# Mutational analysis of an antibody Fv against L-rhamnose mutarotase

Target, bacterial L-rhamnose mutarotase (residues unprefixed): MKRYCLALDLHDNPELVAQYEHWHKPENFRPEIKQSILEAGITNMEIYRFGTRLFMIMDTDDNFSFERKAAMDAANPQVQDWENFVWQFQKPVPGAKAGEKWTLMDNIFKL

Starting Fv (heavy chain H:, light chain L:, each numbered sequentially): VH: QVQLVQSGAEVKKPGASVKVSCKAFGYTFTDYFIHWVRQAPGQGLEWVGWIDAGVGVTNYAQKFQGRVTMTRDTSISTAYMELSRLRSDDTAVYYCARQPRGEPGGYIWGQGTMVTVSS VL: DIQMTQSPSSVSASVGDRVTIACRASESIFENLNWYQQRPGKAPQLLIYATKLRASGVPSRFSGSGSGTDFTLTINSLQPEDFATYYCQQTLRSPYTFGGGTKLEIK

The predicted pose of the binder on its target:
């Protein structure tokens, strides 16, 4: 069991923020995207919002890697479609690498 | 000024392949997706697919899966669409277009490339 | 696939008229709809994105409205350069289907 925490921003537009949240409600979330997440070895995913900042907690099995997920996504047109769609709402956090969406956060403390 | 300039008209026989180019000017080519859309004579617009010009990831309409290949050359800011096993109903003008991404209103089209497929 | 239906297929109007063009999606697309203008012999050009947002340089006489399945493009006070074919496109998911077009002709 591995845990990753990631950050991303939304554009500062209430209508775009509301639409982003609309498409992440369980009744509106694309089932093929949920399936692709589970197949990549992600066992739990939660996204929190404060203002325009998003925080994701992602739990994975031991077979998960970001490289493997990227390869699976590139071969899946439904995932590409979803990523292209949500890009209109998203922007990288300050300091993100070029081309990066979700930025991996450092774990700076564990009790 | 943002501009997309496409290669010239092509005449092909059924069963051949065609490769259309789309050269970008006036913006950072690798920051945007390039869509391909076609229009048969006297008909409406049909979406073919897109390519992420930065990373080279592609997304094709199912109708074209297996016959279309989209590529790009970042050193010359050029996207390509290749369509194989051509049929007479592939006769159309093929457009490239830059997708808006995070910047509303950035959608710009090339001038189009006529591809005629006849025996 | 999401089917997009435009009506009317053509309309005749005079300079100065107000014209409304309808677009209907086969399922809800929320506000994920673009409008394009295509003049004869030219490539299409983006007019409206996200249902109601004007692209850069588009005159304020063009406006878009709607949500869900029913959308409209309105052109107030037609100008000579507005006589063209207009297309809607859903942008929710691939294939990014277009409506059949509405040809706006001078009366």
């Amino acid at each position: 069991m591995k845990r990753y925490c990631l950050a991303l921003d939304l554009h500062d537009n209430p209508e775009l923020v509301a639409q982003y949240e609309h498409w992440h409600k369980p009744e509106n979330f694309r089932p093929e995207i949920k399936q692709s997440i589970l197949e990549a070895g992600i066992t739990n995913m939660e996204i929190y919002r404060f203002g325009t900042r998003l925080f994701m907690i992602m739990d994975t099995d031991d077979n998960f890697s970001f490289e493997r997920k990227a390869a699976m996504d590139a071969a899946n047109p439904q995932v590409q479609d979803w990523e292209n769609f949500v890009w209109q709402f998203q922007k990288p956090v300050p300091g993100a690498k070029a081309g990066e969406k979700w930025t991996l956060m450092d774990n700076i403390f564990k009790l | 000024q943002v501009q997309l300039v496409q290669s010239g008209a092509e005449v092909k026989k059924p069963g051949a392949s065609v490769k259309v180019s789309c050269k970008a000017f006036g913006y950072t080519f690798t920051d945007y997706f390039i869509h391909w859309v076609r229009q048969a004579p006297g008909q409406g617009l049909e979406w073919v697919g897109w390519i992420d010009a930065g990373v080279g990831v592609t997304n094709y309409a199912q109708k074209f899966q297996g016959r279309v290949t989209m590529t790009r050359d970042t050193s010359i800011s050029t996207a390509y669409m290749e369509l194989s096993r051509l049929r007479s109903d592939d006769t159309a003008v093929y457009y490239c277009a830059r997708q808006p991404r995070g910047e509303p209103g950035g959608y710009i089209w090339g001038q189009g490339t006529m591809v005629t497929v006849s025996s | 696939d999401i089917q997009m239906t435009q009506s009317p297929s053509s309309v005749s109007a005079s300079v100065g008229d107000r014209v409304t063009i309808a677009c209907r999606a086969s399922e809800s697309i929320f506000e994920n709809l673009n409008w394009y203008q295509q003049r004869p012999g030219k490539a299409p050009q983006l007019l409206i994105y996200a249902t109601k947002l004007r692209a850069s340089g588009v005159p304020s006489r063009f406006s878009g409205s709607g949500s869900g399945t029913d959308f409209t493009l309105t052109i107030n006070s037609l100008q000579p350069e507005d006589f063209a074919t207009y297309y809607c496109q859903q942008t929710l998911r691939s294939p990014y289907t277009f409506g059949g077009g509405t040809k706006l002709e001078i009366k």

All structures and binding changes were predicted by computer, and none was measured experimentally.

## CDR-L3 and the heavy-chain loops

The first variant, H:Trp50→Gln with H:Val57→Leu in CDR-H2, came out far behind the starting design in the prediction. In that parent, H:Trp50 lay against Gln80 and Asn84 of a target helix, and H:Val57 against Gln80. The variant could not be placed reliably on the target. Loss of the broad indole surface is a plausible cause, although neither mutation was tested alone.

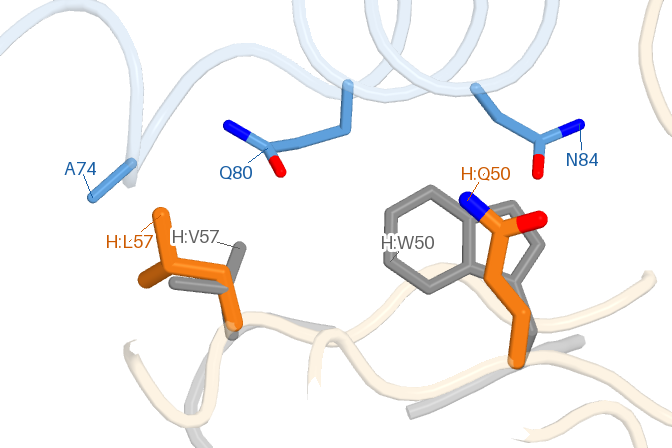
H:Trp50→Gln and H:Val57→Leu, with old side chains in gray, new ones in orange, and target Ala74, Gln80 and Asn84 in blue. Here and below, any dashes link polar atoms that lie close in one sampled model; the text follows the consensus of the predictions, so the two can differ.

L:Arg93→Asn in CDR-L3 was strongly disfavored by the calculation. The arginine had only grazed Arg30 and Asp81, and the variant's binding mode was uncertain, so the contacts did not explain the loss.

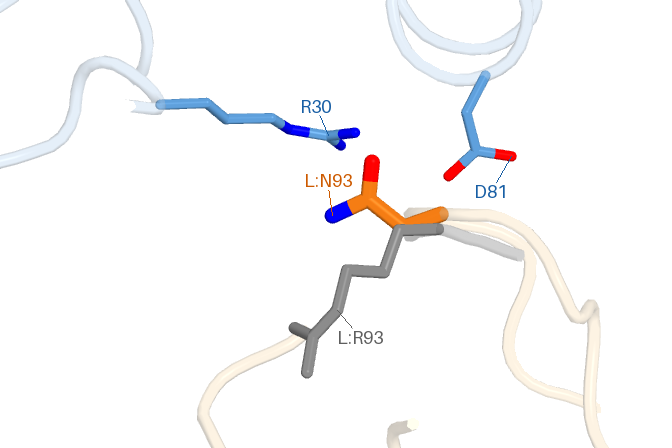
L:Arg93→Asn near Arg30 and Asp81, overlaid on the parent's pose.

Combining H:Asn59→Gly (CDR-H2), H:Arg101→Phe (CDR-H3), L:Phe30→Tyr (CDR-L1) and L:Ser94→Arg (CDR-L3) was computed to be highly unfavorable. H:Asn59 had been peripheral, but H:Arg101 had rested on Trp87, L:Phe30 had covered Gln19, His22 and Trp23, and L:Ser94 had hydrogen-bonded to Asp81. No dependable complex emerged, and no single mutation could be blamed.

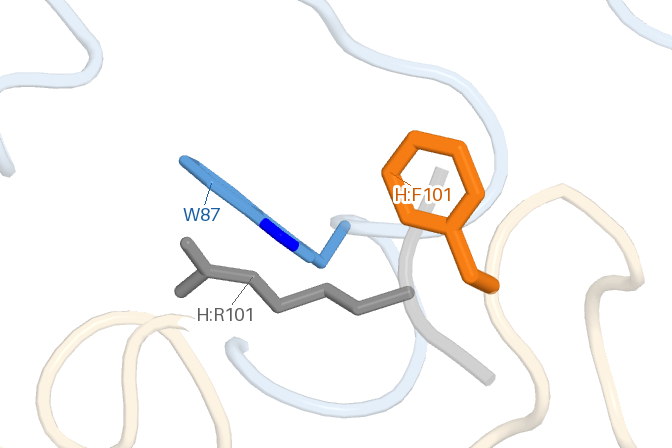
H:Arg101→Phe beside Trp87, overlaid on the parent's pose.

The CDR-L3 pair L:Leu92→Lys and L:Arg93→Tyr came out about level in the prediction and was not retained. Lysine kept leucine's Trp23 contact and backbone hydrogen bond to Arg30 but lost Phe85, while tyrosine settled against Arg30. Elsewhere, L:Asn32 gained a hydrogen bond to Trp23 and L:Leu53 met Glu15, so gains and losses may have balanced.

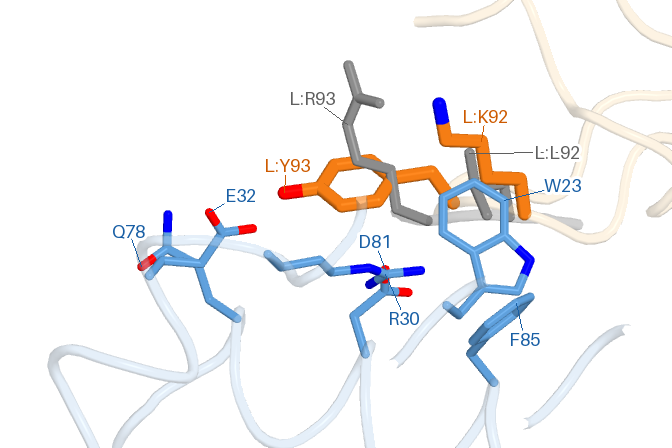
L:Leu92→Lys and L:Arg93→Tyr with Trp23, Arg30, Asp81 and Phe85.

H:Phe33→Tyr in CDR-H1 underperformed severely in silico. Phenylalanine had packed against Asn84, whereas the tyrosine variant found no well-defined placement. The added hydroxyl may have lacked room or a hydrogen-bond partner.

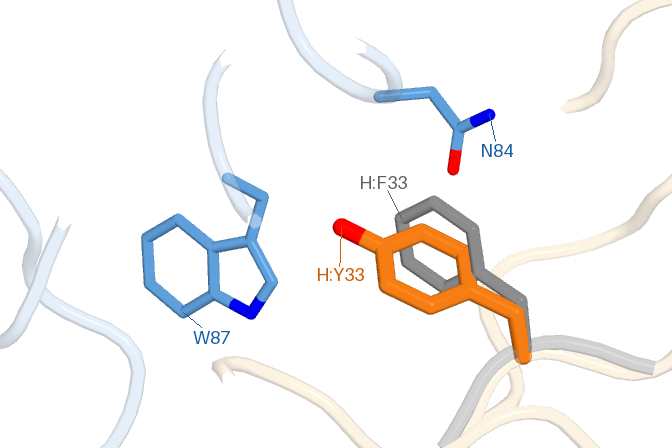
H:Phe33→Tyr near Asn84 and Trp87, overlaid on the parent's pose.

The calculation also heavily disfavored L:Ser94→His. Serine had hydrogen-bonded to Asp81 through both backbone and side chain. The new geometry was uncertain, but an imidazole may be too bulky where the loop approaches the carboxylate so closely.

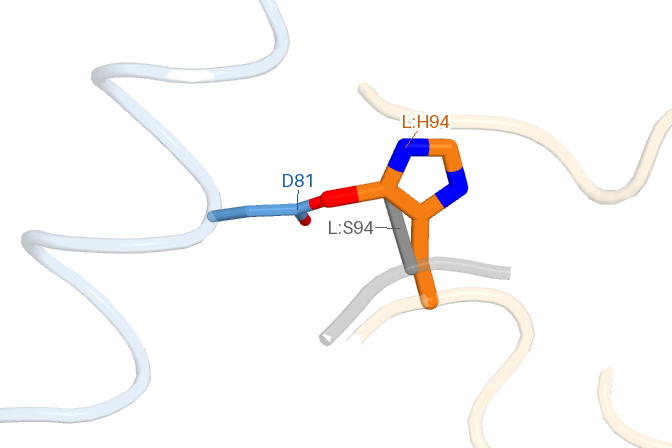
L:Ser94→His beside Asp81.

A variant carrying H:Trp50→Asn, H:Gly102→Leu (CDR-H3), L:Phe30→Tyr and L:Leu92→Met fell far behind in the prediction. It altered residues that had packed around Gln80 and Asn84 on one side and Trp23 on the other, and it yielded no trustworthy structure.

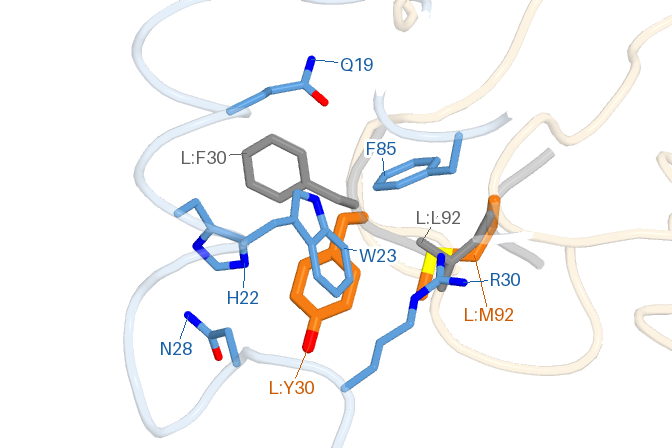
L:Leu92→Met and L:Phe30→Tyr with Gln19, His22, Trp23, Arg30 and Phe85.

On its own, H:Gly102→Leu was computed to be very unfavorable, so it could have sufficed for the preceding loss. Glycine had only brushed His11 and Trp87, and the variant's contacts could not be assigned. A branched hydrophobic side chain may have disturbed the loop.

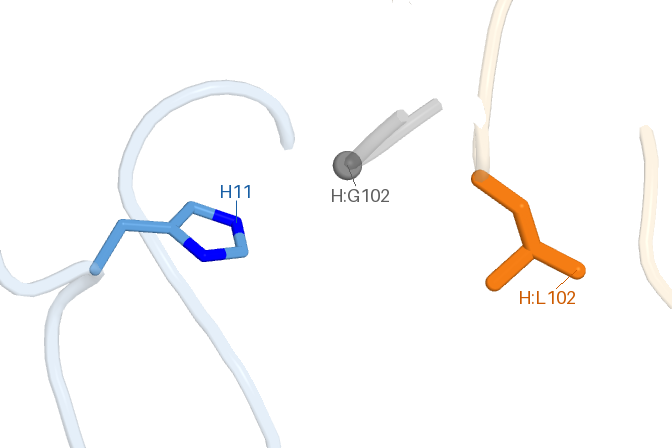
H:Gly102→Leu near His11, overlaid on the parent's pose.

## The helices bearing Gln19 and Gln80

H:Val57→Thr with L:Asn32→Val (CDR-L1) came out ahead in the prediction and became the parent. Threonine, similar in shape to valine, kept the Gln80 packing, added a hydrogen bond to that residue and reached Ala74. L:Val32 gave up a hydrogen bond to Gln19 but touched Trp23 as well as Phe85, an aromatic patch suited to a nonpolar side chain. H:Pro104 gained packing with His11 and L:Arg93 with the like-charged Arg30, while L:Ser94 lost its side-chain bond to Asp81. Either mutation or both could have supplied the gain.

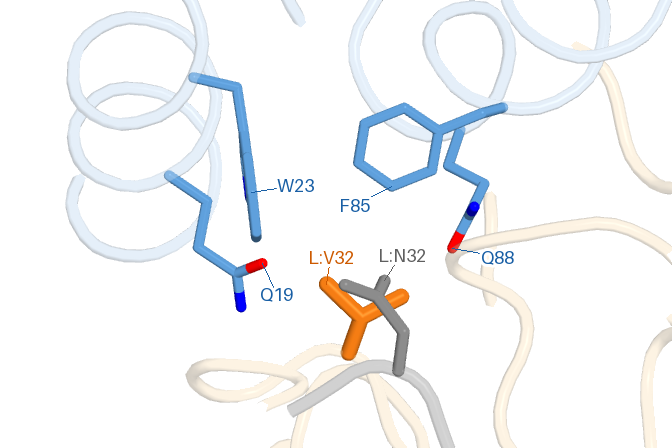
L:Asn32→Val among Gln19, Trp23, Phe85 and Gln88.

L:Leu53→Asn in CDR-L2 underperformed this new parent in silico. Leucine had lain across Glu15 and Leu16, whereas asparagine scarcely reached Glu15, and H:Pro104 also lost Leu16. Nonpolar cover over Leu16 therefore appeared useful.

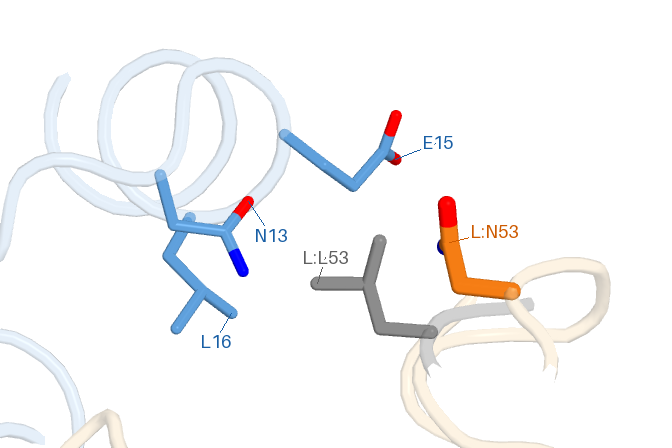
L:Leu53→Asn with Asn13, Glu15 and Leu16.

H:Asp52→Asn in CDR-H2 was favored by the calculation and carried forward. Aspartate had made no stable contact, but asparagine hydrogen-bonded to Gln80, probably because an amide can donate a hydrogen bond where a carboxylate cannot. H:Phe33 gained Gln80 packing, and H:Trp50 exchanged Asn84 for packing and a hydrogen bond with Asp81. H:Thr57 lost its Gln80 bond and Ala74 packing.

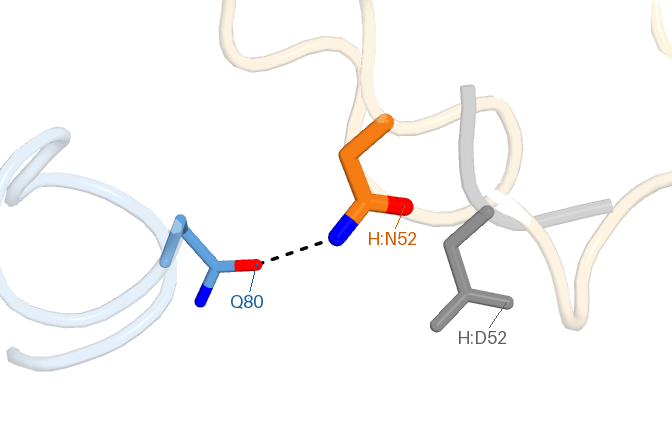
H:Asp52→Asn beside Gln80.

## CDR-H3 and the heavy-chain aromatics

H:His35→Ser in CDR-H1, together with H:Pro100→Gly, H:Arg101→Tyr and H:Gly102→Asp in CDR-H3, outperformed the parent in silico and replaced it. The contacts did not explain why. H:Arg101's packing against Trp87 disappeared, as did H:Gly102's backbone bonds to His11 and Trp87 and L:Tyr49's contact with Leu16. Of the new residues, only H:Tyr101 touched the target, lightly, at His11. A change in loop conformation is one possibility.

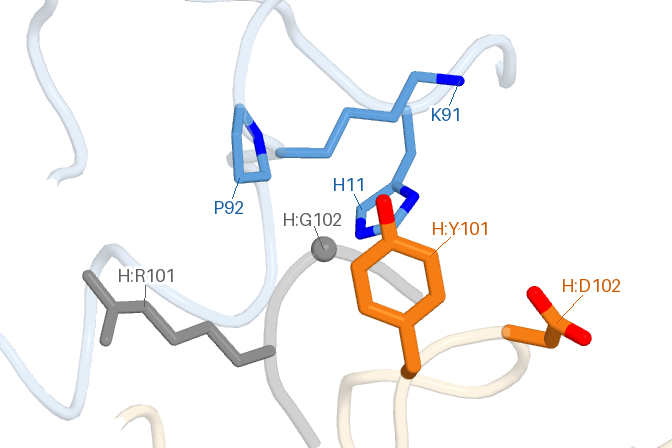
H:Arg101→Tyr and H:Gly102→Asp near His11, Lys91 and Pro92, with the old binder overlaid on the new pose.

H:Trp50→Val with L:Val32→Ser was computed to be unfavorable. Valine lost tryptophan's hold on Gln80 and Asp81, and serine only skimmed Trp23 and Phe85. H:Phe33 exchanged Gln80 for Trp87, and the Gln80 hydrogen bond passed from H:Asn52 back to H:Thr57. Both smaller side chains probably left the interface less well filled.

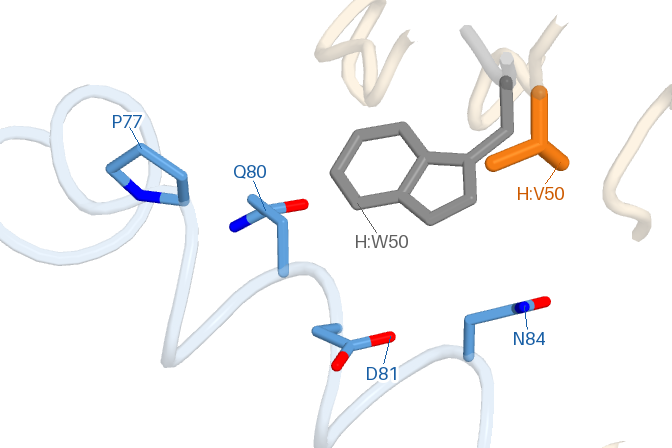
H:Trp50→Val with Pro77, Gln80, Asp81 and Asn84.

The prediction placed the combination of H:Gln99→Ile and H:Tyr101→Arg (CDR-H3), L:Lys52→Ser (CDR-L2) and L:Thr91→Ser (CDR-L3) behind the parent. Isoleucine packed against Trp87 instead of Gln88, and arginine regained Trp87 and bonded to the backbone there and at Gln90. L:Ser91 remained marginal. At Glu15, lysine's salt bridge gave way to a serine hydrogen bond and L:Leu53's packing was lost, which may have outweighed the added CDR-H3 contacts.

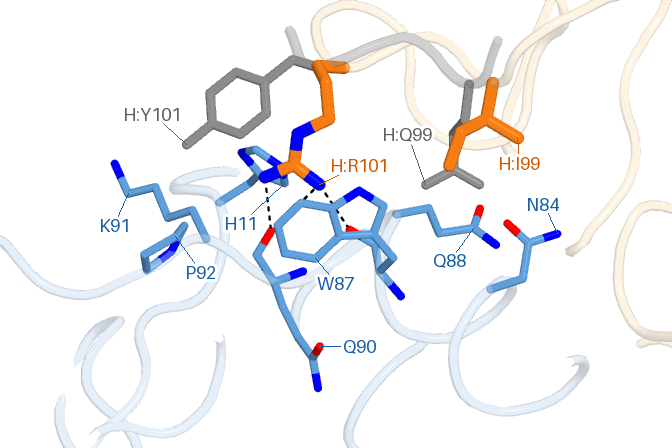
H:Tyr101→Arg and H:Gln99→Ile with His11, Trp87, Gln88 and Gln90.

H:Phe33→Leu was sharply disfavored by the calculation. Leucine retained Asn84 but not Gln80, and H:Trp50 lost its hydrogen bond to Asp81, although L:Tyr49 recovered Leu16. Together with the tyrosine result, this suggested a site closely fitted to an unsubstituted phenyl ring.

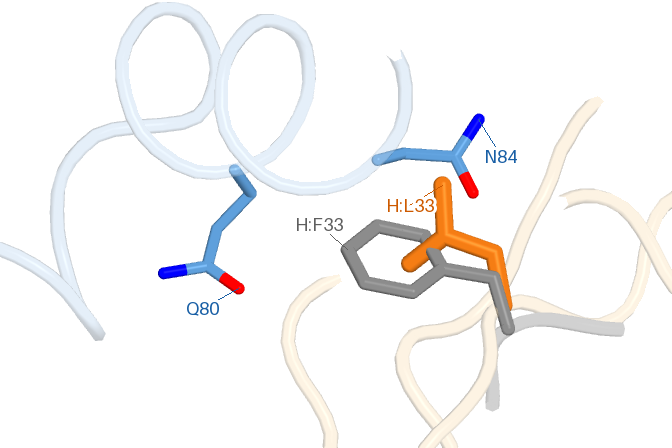
H:Phe33→Leu beside Gln80 and Asn84.

## The light-chain loops and their neighbors

L:Glu31→Lys (CDR-L1), L:Val32→Thr, L:Leu53→Asn and L:Thr91→Ser jointly underperformed in silico. Lysine removed a negative charge near Glu15, but the backbone hydrogen bond to Gln19 was replaced by packing. Threonine kept Phe85 and lost Trp23, asparagine traded packing against Glu15 and Leu16 for hydrogen bonds to Asn13 and Glu15, and serine changed little. The polar gains apparently did not repay the lost packing.

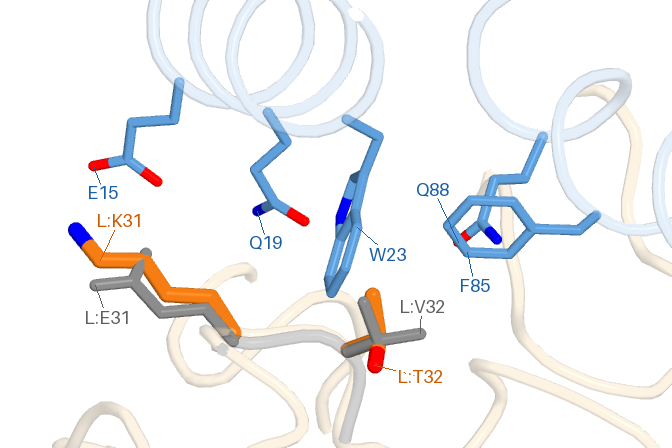
L:Val32→Thr and L:Glu31→Lys with Glu15, Gln19, Trp23 and Phe85.

L:Tyr96→His in CDR-L3 was computed to be roughly neutral, and the parent was kept. Tyrosine's hydrogen bonds to Asp81 and Asn84 were reduced to a faint Asn84 contact, and H:Trp50 lost its Asp81 bond. These bonds may contribute little net stability, since polar groups must shed water to form them.

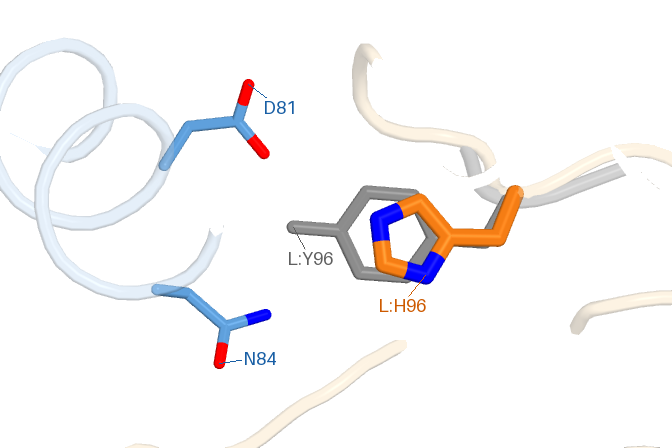
L:Tyr96→His beside Asp81 and Asn84.

A variant with H:Trp50→Thr, H:Gln99→Lys, L:Ala50→Leu (CDR-L2) and L:Arg93→Tyr came out far behind in the prediction. Threonine retained none of tryptophan's contacts, and tyrosine stayed against Arg30 but lacked the salt bridge that arginine had by then formed with Glu32. Lysine left Gln88 for the Asn84 backbone, and leucine reached Phe89, while L:Phe30 lost Gln19 and His22. The losses on both chains probably outweighed the new contacts.

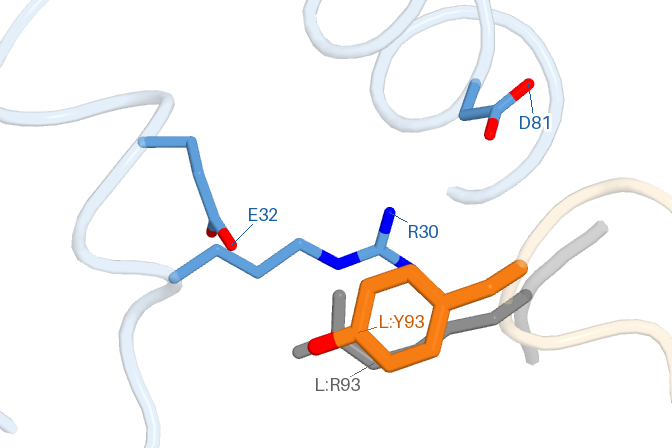
L:Arg93→Tyr with Arg30, Glu32 and Asp81.

## The interface as a whole

The best design came out far ahead of the start in the prediction. It carried H:His35→Ser, H:Asp52→Asn, H:Val57→Thr, H:Pro100→Gly, H:Arg101→Tyr, H:Gly102→Asp and L:Asn32→Val.

Final Fv: VH: QVQLVQSGAEVKKPGASVKVSCKAFGYTFTDYFISWVRQAPGQGLEWVGWINAGVGTTNYAQKFQGRVTMTRDTSISTAYMELSRLRSDDTAVYYCARQGYDEPGGYIWGQGTMVTVSS VL: DIQMTQSPSSVSASVGDRVTIACRASESIFEVLNWYQQRPGKAPQLLIYATKLRASGVPSRFSGSGSGTDFTLTINSLQPEDFATYYCQQTLRSPYTFGGGTKLEIK

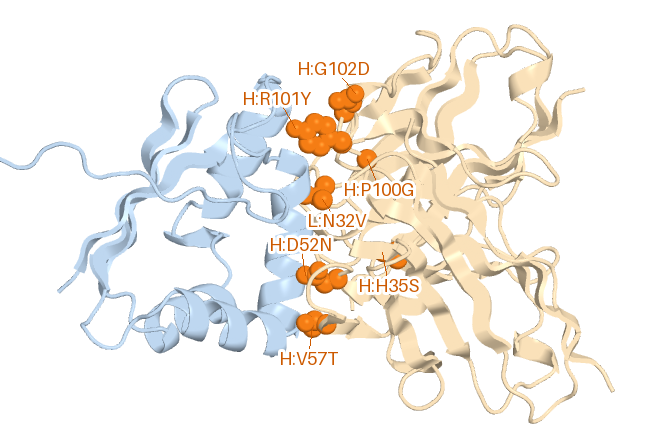
The final complex, with the target in pale blue, the binder in pale orange and side chains that differ from the start as orange spheres.

Along the helix bearing Gln80, Asp81 and Asn84, the predictions favored a plain phenyl ring at H:Phe33, a neutral amide at H:Asn52 and a small side chain at L:Ser94. H:Trp50 also appeared worth keeping: every variant lacking it fell behind, though it was never mutated alone. H:Thr57, which finally bonded to the Ala74 backbone, was favored jointly with the nonpolar L:Val32.

Around Trp23, Phe85 and Leu16, the favored model used hydrophobic packing from L:Phe30, L:Val32, L:Leu92 and L:Leu53, flanked by salt bridges from L:Lys52 to Glu15 and from L:Arg93 to Glu32. In CDR-H3, it had H:Gly100, H:Tyr101 and H:Asp102, supported only as a set with H:Ser35, while H:Gln99 and H:Pro104 supplied the loop's packing.

The predictions argued most directly against tyrosine or leucine at H:33, leucine at H:102, histidine at L:94 and asparagine at L:53 or L:93. Overall, they favored adding hydrogen bonds where close aromatic and aliphatic packing could be preserved.